Substitutions in a nanobody against a DUF1566 domain protein

The surface that this nanobody covers is a patch of strands and loops on a DUF1566 domain-containing protein from Burkholderiales. Exposed tryptophan, tyrosine and leucine side chains offer nonpolar contact, while aspartates offer negative charge. All structures here are models, and every effect on binding is a prediction drawn from them.

Target sequence: MSHADQAATAAPAASPSLKTIPATIGAPFEGGIYAGIARGQNGQPDEHLILLPGDEKLNWDAAVAFAAAAGGRLPTRREQSLLFANLKEEFKEAWYWSGEQHEVDTDYAWYQYFYDGSQDTLRKSVAGRARAVRSIAI

Starting nanobody: EVQLVESGGGLVQAGGSLGLSCSASGLTSNLIFIGWYRQAPGKQREFVARIFFDGRTKYADTVKGRFTISRDNAKNTVYLQMNSLKPEDTAVYYCSSFDLDQNSYWGQGTLVTVSS

Folding the sequences together gives this model.
Amino acid sequence: MSHADQAATAAPAASPSLKTIPATIGAPFEGGIYAGIARGQNGQPDEHLILLPGDEKLNWDAAVAFAAAAGGRLPTRREQSLLFANLKEEFKEAWYWSGEQHEVDTDYAWYQYFYDGSQDTLRKSVAGRARAVRSIAI
Amino acid sequence: EVQLVESGGGLVQAGGSLGLSCSASGLTSNLIFIGWYRQAPGKQREFVARIFFDGRTKYADTVKGRFTISRDNAKNTVYLQMNSLKPEDTAVYYCSSFDLDQNSYWGQGTLVTVSS
């Protein structure tokens, strides 16, 4: 097997990342749990998604602050769908805040119910569960 | 203690209608939602409809336009009116709720059979 010492790179200074990406979803990675690749939107690159430790019950504003303090952010709805598919066992069967506010009514934010993966909105003042994510460029 | 009891299940021909009810005891104003799931034999339990404490409703795409969820707070009862029934609606229907303290509650289920 030739994992080691492939032909010396002739690549310019823009060499690929030196990080070793786990082969397995759910493996430890960069201080959290590897969730897979989140597809980029609007011309943005795809990214590796990492589920960070910590699971708290907080209103939306406090959940945003909690995630930032953990070195990450609340997941987007698309990332929550990925987390449901790939790492459901890491969540309680409860609803978890996303980082997305309602497009029109800013008293509301989106959440995902991790029992069935459904997504809807609730008032930001309601306490919900929160877990942070971080992403790393591919 | 929240207890949910479903009723109204039975045999109905395709194209027909059936009303389910869920009697709740111990129900409080701190519920996020109460609603219905269903499970056909050999399949995973799936969401059908829910009504939030503020009156908003949500439906699975497969039942939109045919099913209506409603609530009578005076009787602590949630209803699911099912119209234009199809054989693929055959399942055990479960009443379910979820509260602000992250507790879930489930009824025992009521069987709906839609014959062709």
């Amino acid at each position: 097997m030739s994992h080691a010492d492939q032909a010396a790179t002739a690549a310019p200074a823009a060499s690929p990342s030196l990080k070793t990406i786990p082969a397995t979803i759910g493996a430890p990675f960069e201080g959290g749990i590897y969730a897979g690749i989140a597809r980029g939107q609007n011309g943005q690159p795809d990214e590796h998604l990492i589920l960070l430790p910590g699971d708290e019950k907080l209103n939306w504003d406090a959940a945003v602050a909690f995630a930032a303090a953990a070195g990450g952010r609340l997941p987007t709805r698309r990332e929550q769908s990925l987390l449901f598919a790939n790492l459901k066992e890491e969540f309680k069967e409860a609803w978890y805040w996303s980082g997305e506010q309602h497009e029109v009514d800013t008293d509301y934010a989106w959440y995902q119910y991790f029992y069935d993966g459904s997504q809807d909105t609730l008032r930001k003042s309601v306490a919900g569960r929160a877990r942070a994510v971080r992403s790393i460029a591919i | 203690e929240v207890q949910l009891v479903e009723s109204g299940g039975g045999l109905v021909q395709a194209g027909g209608s059936l009303g389910l009810s869920c009697s709740a005891s111990g129900l409080t104003s701190n519920l996020i939602f109460i609603g219905w799931y269903r499970q056909a034999p050999g399949k995973q339990r799936e969401f059908v409809a829910r009504i939030f404490f503020d009156g908003r409703t949500k439906y699975a795409d497969t039942v939109k336009g045919r099913f209506t969820i409603s609530r009578d707070n005076a009787k602590n009862t949630v209803y699911l009116q099912m119209n234009s029934l199809k054989p693929e609606d055959t399942a055990v229907y479960y009443c379910s709720s979820f509260d602000l303290d992250q507790n879930s509650y489930w009824g025992q289920g009521t069987l709906v059979t839609v014959s062709s």

Residues are numbered sequentially along each chain, without an antibody numbering scheme, and belong to the nanobody unless assigned to the target. Initially, Ile32 and Phe33 of CDR1 and Phe98 and Gln102 of CDR3 lie around target Trp95 and Tyr113. In CDR2, Arg50 pairs with target Asp116, and Arg56 and Lys58 with target Asp120. Framework residues Tyr37 and Trp106 rest against target Tyr115. Each mutant is compared with the working design, the best found so far.

With Arg50 to Tyr and Leu100 to Val, predicted binding is weaker. Arg50 forms a salt bridge with target Asp116 and a hydrogen bond with target Ser118, whereas Leu100, in CDR3, only grazes the surface. The lost charge may matter, but the mutant cannot be placed reliably, so its contacts are unknown.

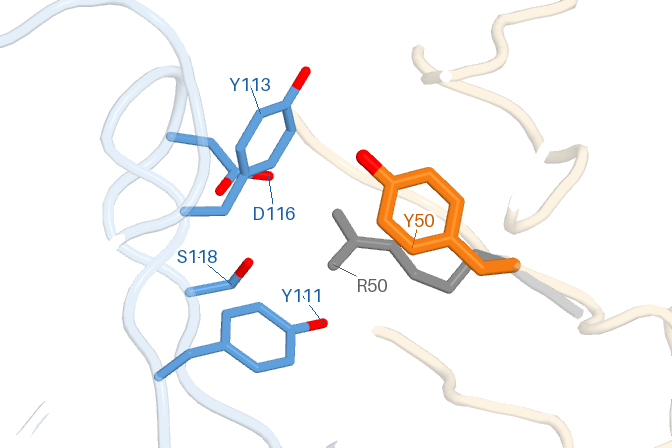
Arg50 to Tyr, overlaid on the earlier design's pose near target Asp116 and Ser118, with the old side chain gray, the new one orange and target residues blue. These views use one predicted model apiece and draw its polar contacts as dashes; the discussion ignores those that don't recur across predictions.

Asp101 to Gln and Ser104 to Phe, both in CDR3, are predicted to impair binding severely. The original residues merely brush target Lys57 and Tyr113, respectively. Such light contacts do not explain so large an effect, and the mutant's position is uncertain.

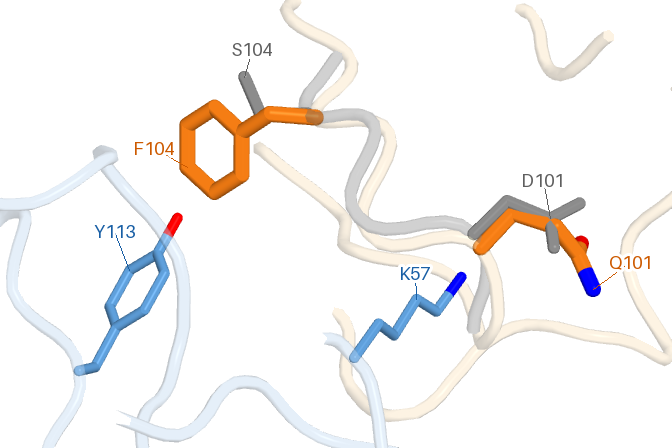
Asp101 to Gln and Ser104 to Phe, with target Lys57 and Tyr113.

Combining Asp54 to Tyr with Phe98 to Ala is expected to hurt greatly. No dependable complex emerges. Asp54, in CDR2, has no persistent partner, but Phe98 lies against target Ala94, Trp95 and Tyr113. A methyl group probably cannot fill that space.

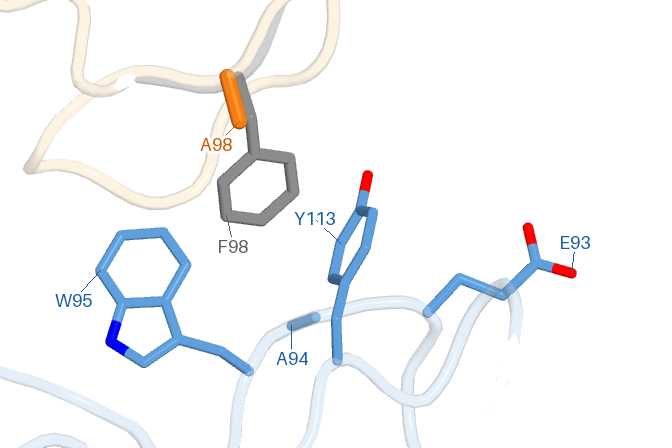
Phe98 to Ala, with target Ala94, Trp95 and Tyr113.

The mutant carrying Ile32 to Val, Phe33 to Leu and Asp54 to Gln is far inferior by the score. Ile32 contacts target Trp95 and Leu122, and Phe33 contacts target Tyr113. Shrinking both may loosen the nonpolar fit, although the model is too uncertain to show this.

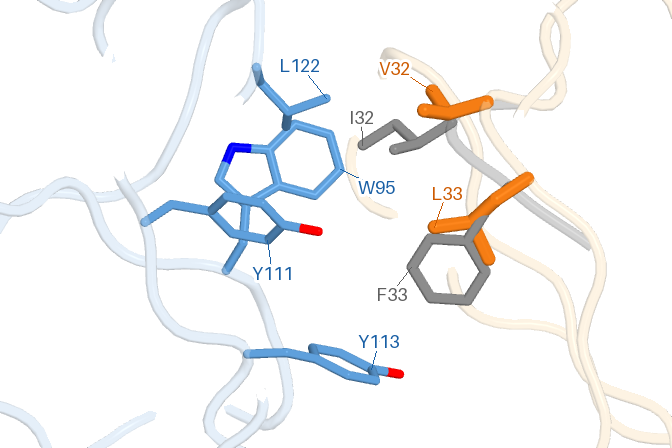
Ile32 to Val and Phe33 to Leu, with target Trp95, Tyr113 and Leu122.

Arg50 to Tyr together with Phe98 to Leu is predicted to be tolerated, with essentially no change. Tyr50 replaces the salt bridge to target Asp116 with a hydrogen bond. Leu98 keeps only target Tyr113, while Gln102 gains hydrogen bonds to target Trp95. Gains may offset losses, but the charge at position 50 appears dispensable in this setting. The working design stays as it is.

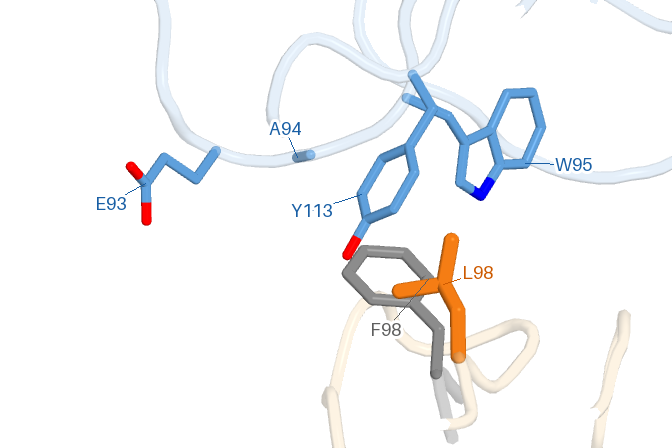
Phe98 to Leu, with target Ala94, Trp95 and Tyr113.

After Arg56 to Leu and Asp101 to Leu, predicted binding is much weaker. Arg56 makes a salt bridge with target Asp120 and a hydrogen bond to the backbone of target Thr121, and a leucine side chain can make neither. This is a plausible cause, though Asp101 also changes and the mutant has no credible placement.

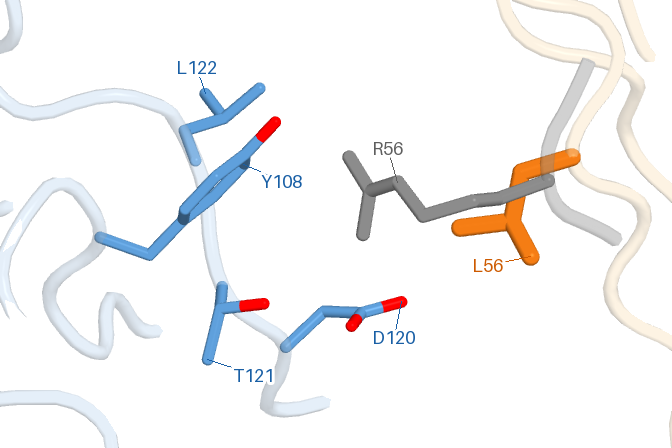
Arg56 to Leu, with target Asp120 and Thr121.

Phe33 to Trp paired with Phe98 to Leu is predicted to improve binding. Trp33 keeps the contact with target Tyr113 using a broader ring, and Leu98 touches target Trp95 and Tyr113. Leu100 now meets target Val126, while Gln102 reaches target Ala94 and hydrogen-bonds to the backbone of target Trp95. The smaller residue at 98 may let CDR3 settle more closely. Both substitutions enter the working design.

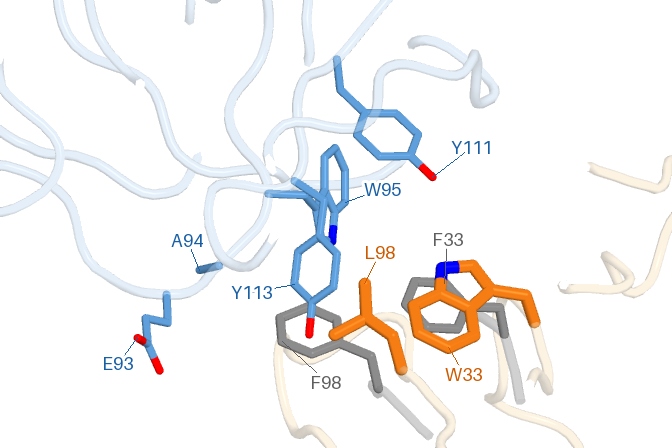
Phe33 to Trp and Phe98 to Leu, with target Trp95 and Tyr113.

Ile32 to Leu and Leu100 to Phe are jointly expected to help. Leu32 retains target Leu122 but leaves target Trp95, as does Leu98, and Gln102 loses contact with target Arg129. Phe100 lies on target Val126, which its ring may cover better than leucine does, although the contacts show no obvious gain. Both are carried forward.

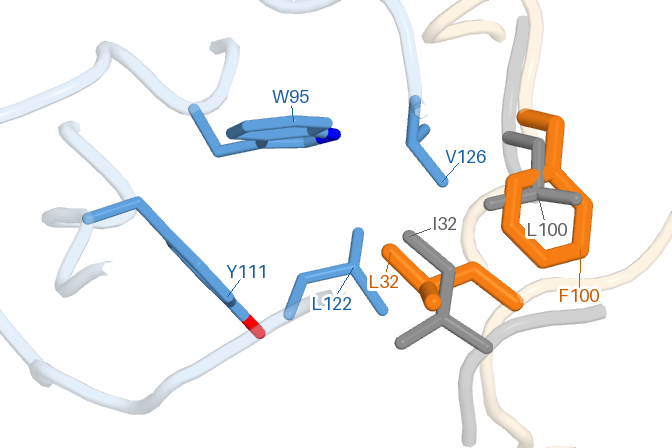
Ile32 to Leu and Leu100 to Phe, with target Trp95, Leu122 and Val126.

Phe52 to Asp, Asp101 to Lys and Gln102 to Thr are predicted to be highly damaging. In the working design, Phe52 of CDR2 rests on target Asp120, Asp101 forms a salt bridge and a backbone hydrogen bond with target Lys57, and Gln102 hydrogen-bonds to target Trp95. The mutant's position is unresolved, but Asp52 and Lys101 would each face a like charge, and threonine may be too short to replace glutamine.

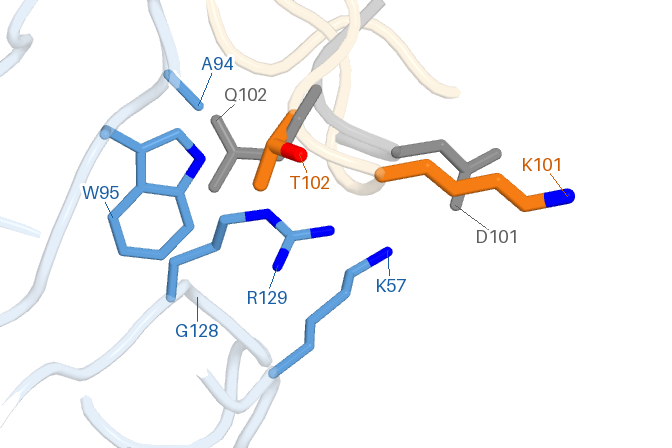
Asp101 to Lys and Gln102 to Thr, with target Lys57, Ala94 and Trp95.

Introducing Phe100 to Leu and Ser104 to Asn weakens predicted binding. Asn104 gains a hydrogen bond to target Tyr113, but Leu100 only skims target Val126 and its neighbors. The new polar contact apparently fails to repay the loss of the ring.

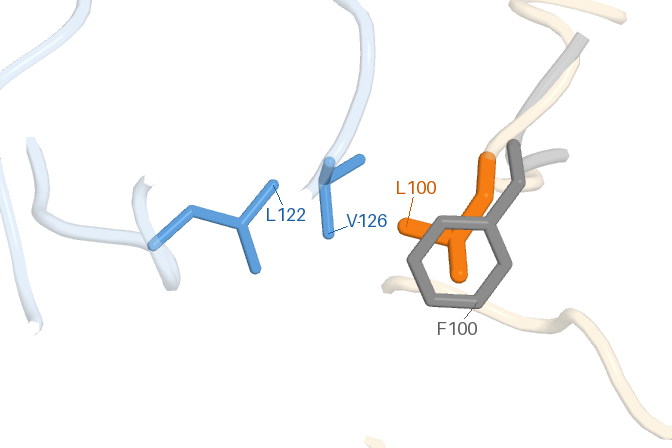
Phe100 to Leu, with target Leu122 and Val126.

Phe52 to His with Leu98 to Ala is expected to hurt badly. His52 hydrogen-bonds to target Tyr111 and Asp120, and Arg50 gains a salt bridge to the latter. Ala98, however, loses target Tyr113 and finds no lasting partner. The gap may outweigh the added polar bonds, which must compete with water.

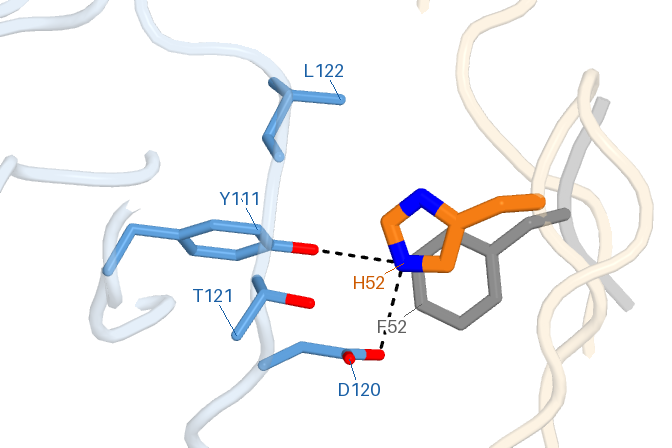
Phe52 to His, with target Tyr111 and Asp120.

For Leu98 to Phe and Phe100 to Thr, predicted binding falls sharply. Phe98 touches target Trp95 as well as Tyr113, but Thr100 gives up target Val126 and scarcely reaches Ala127. Gln102 loses target Ala94 and its bond to the ring of target Trp95, and Arg50 loses target Ser118. A ring at 98 seems unable to stand in for one at 100.

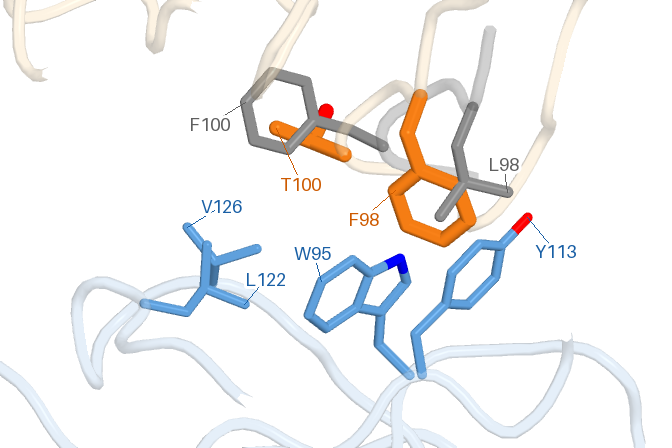
Leu98 to Phe and Phe100 to Thr, with target Trp95, Tyr113 and Val126.

Leu32 to Tyr, Phe100 to Ala and Asp101 to Thr are predicted to impair binding greatly. The model gives no trustworthy arrangement. Tyrosine may crowd target Leu122, alanine may leave target Val126 uncovered, and threonine cannot form the salt bridge to target Lys57, but these effects cannot be separated.

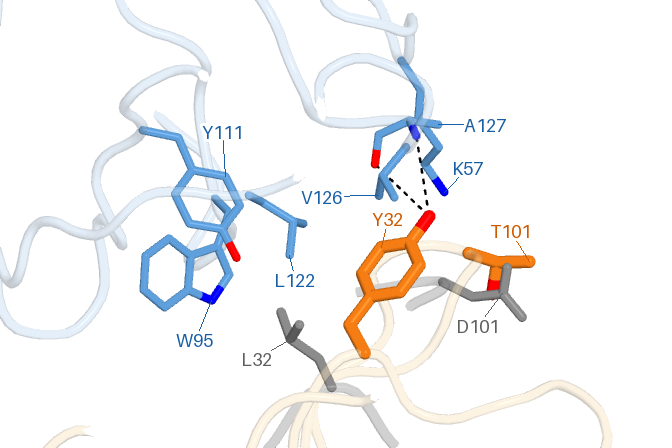
Leu32 to Tyr and Asp101 to Thr, with target Lys57, Trp95 and Leu122.

The combination of Phe53 to Asp, Lys58 to Arg and Phe100 to Tyr is predicted to be advantageous. In CDR2, Phe53 hardly meets target Leu122, and Asp53 has no regular partner. Lys58, which by now bonds only to the backbone of target Gln119, gives way to an arginine that forms a salt bridge with target Asp120. Tyr100 keeps a ring on target Val126. The salt bridge is a likely contributor, and all three substitutions join the working design.

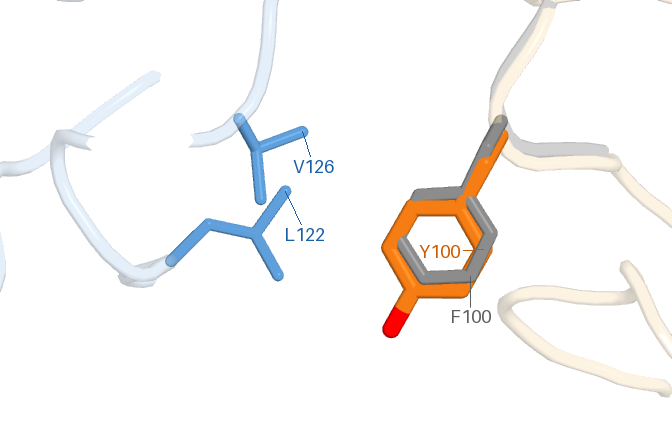
Phe100 to Tyr, with target Leu122 and Val126.

With Arg50 to Lys, Leu98 to Ala and Tyr100 to Leu, predicted binding is far weaker. Lys50 keeps its charge yet loses target Asp116 and Ser118, suggesting that reach and geometry count. Ala98 trades target Tyr113 for Trp95, Leu100 makes only glancing contact with target Val126, and Gln102 loses part of its hold. A new salt bridge from Asp53 to target Arg123 does not compensate.

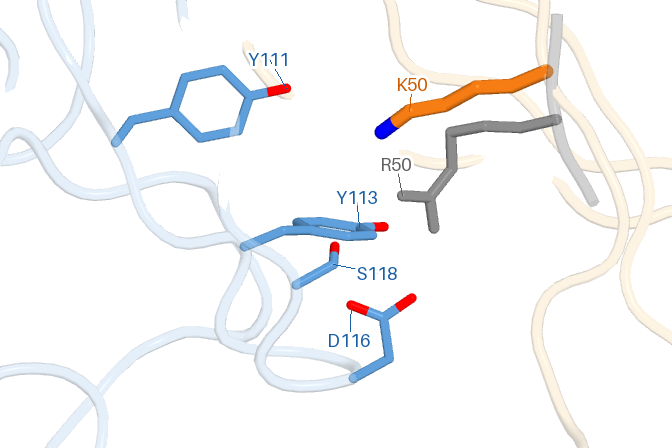
Arg50 to Lys, with target Asp116 and Ser118.

Leu32 to Pro plus Tyr100 to Trp gives a mutant that is inferior by the score. Pro32 contacts target Trp95 instead of Leu122, and Trp100 spans target Trp95 and Val126. Asp53 again pairs with target Arg123, but Gln102 loses its bond to the ring of target Trp95. Proline may distort CDR1, or the larger ring may crowd CDR3.

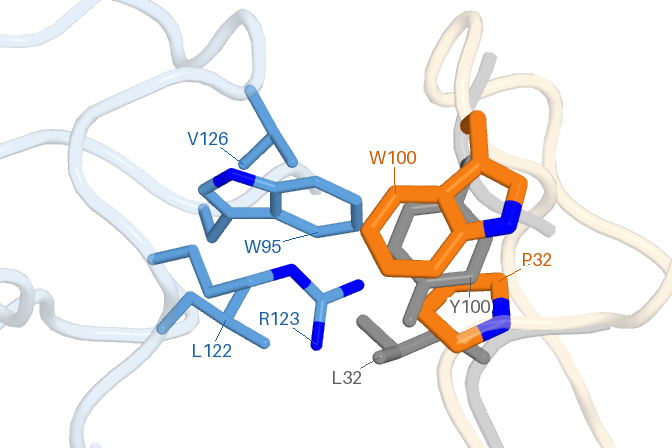
Leu32 to Pro and Tyr100 to Trp, with target Trp95, Leu122 and Val126.

Leu98 to Tyr and Asp101 to Gly are predicted to impair binding. Tyr98 contacts target Ala94, Trp95 and Tyr113 and hydrogen-bonds to the Trp95 backbone. Gln102 loses its own bonds to that tryptophan and shifts toward target Lys57 and Ala127, suggesting that the tyrosine displaces it. Gly101 lacks the backbone hydrogen bond that Asp101 makes to target Lys57, and may also loosen the loop.

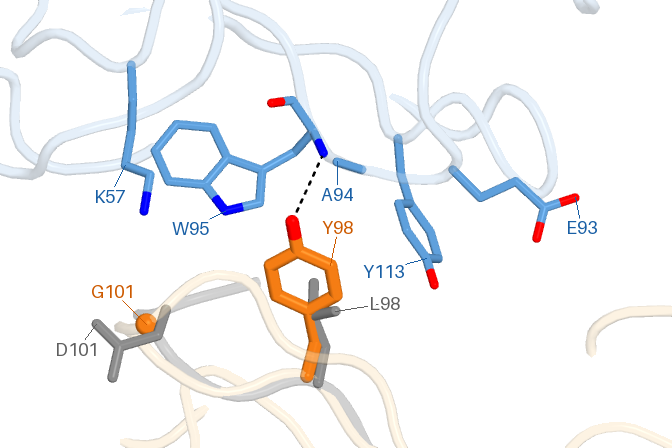
Leu98 to Tyr and Asp101 to Gly, with target Lys57, Trp95 and Tyr113.

Leu32 to Val, Arg56 to Lys and Leu98 to Gln are expected to hurt considerably. Val32 loses target Leu122 and only brushes Trp95. Lys56 preserves the salt bridge to target Asp120 but not the backbone bond to target Thr121. Gln98 sets a polar amide against target Trp95 and Tyr113, where shedding water may be costly. Any of these could contribute.

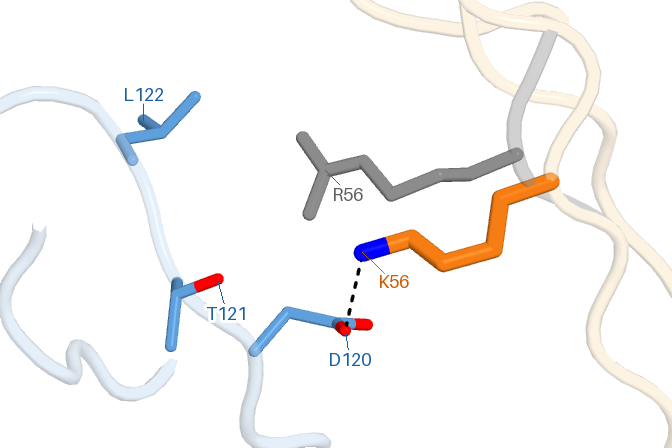
Arg56 to Lys, with target Asp120 and Thr121.

The best design overall therefore carries Ile32 to Leu, Phe33 to Trp, Phe53 to Asp, Lys58 to Arg, Phe98 to Leu and Leu100 to Tyr. Its predicted binding is much stronger than that of the starting nanobody, and its interface is modeled with confidence.

Final nanobody: EVQLVESGGGLVQAGGSLGLSCSASGLTSNLLWIGWYRQAPGKQREFVARIFDDGRTRYADTVKGRFTISRDNAKNTVYLQMNSLKPEDTAVYYCSSLDYDQNSYWGQGTLVTVSS

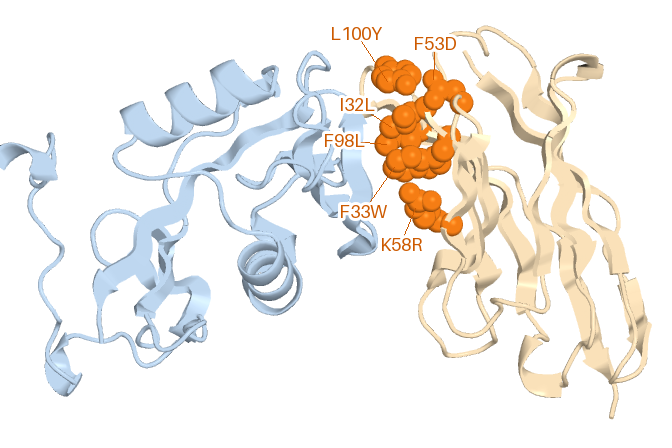
The final complex, with the target pale blue, the nanobody pale orange and side chains that differ from the start as orange spheres.

Because every mutant combines substitutions, the preferences of single positions remain inferences. On the nonpolar part of this target, the predictions favor Leu32 against target Leu122, Trp33 and Leu98 against target Tyr113, and tyrosine or phenylalanine at 100 over target Val126. Gln102 bonds to target Trp95, and Asp101 holds target Lys57 through a backbone bond. On the acidic part, they favor arginines at 56 and 58, with Phe52, around target Asp120, and Arg50 at target Asp116, although tyrosine at 50 is tolerated in one pairing. Tyr37 and Trp106, which cover target Tyr115, are untested.

The predictions argue against alanine or glutamine at 98, small side chains at 32 or 100, lysine in place of Arg50 or Arg56, and replacement of Phe52 or Asp101. They favor a close nonpolar fit that leaves Gln102 bonded to target Trp95 over extra contacts that disturb it.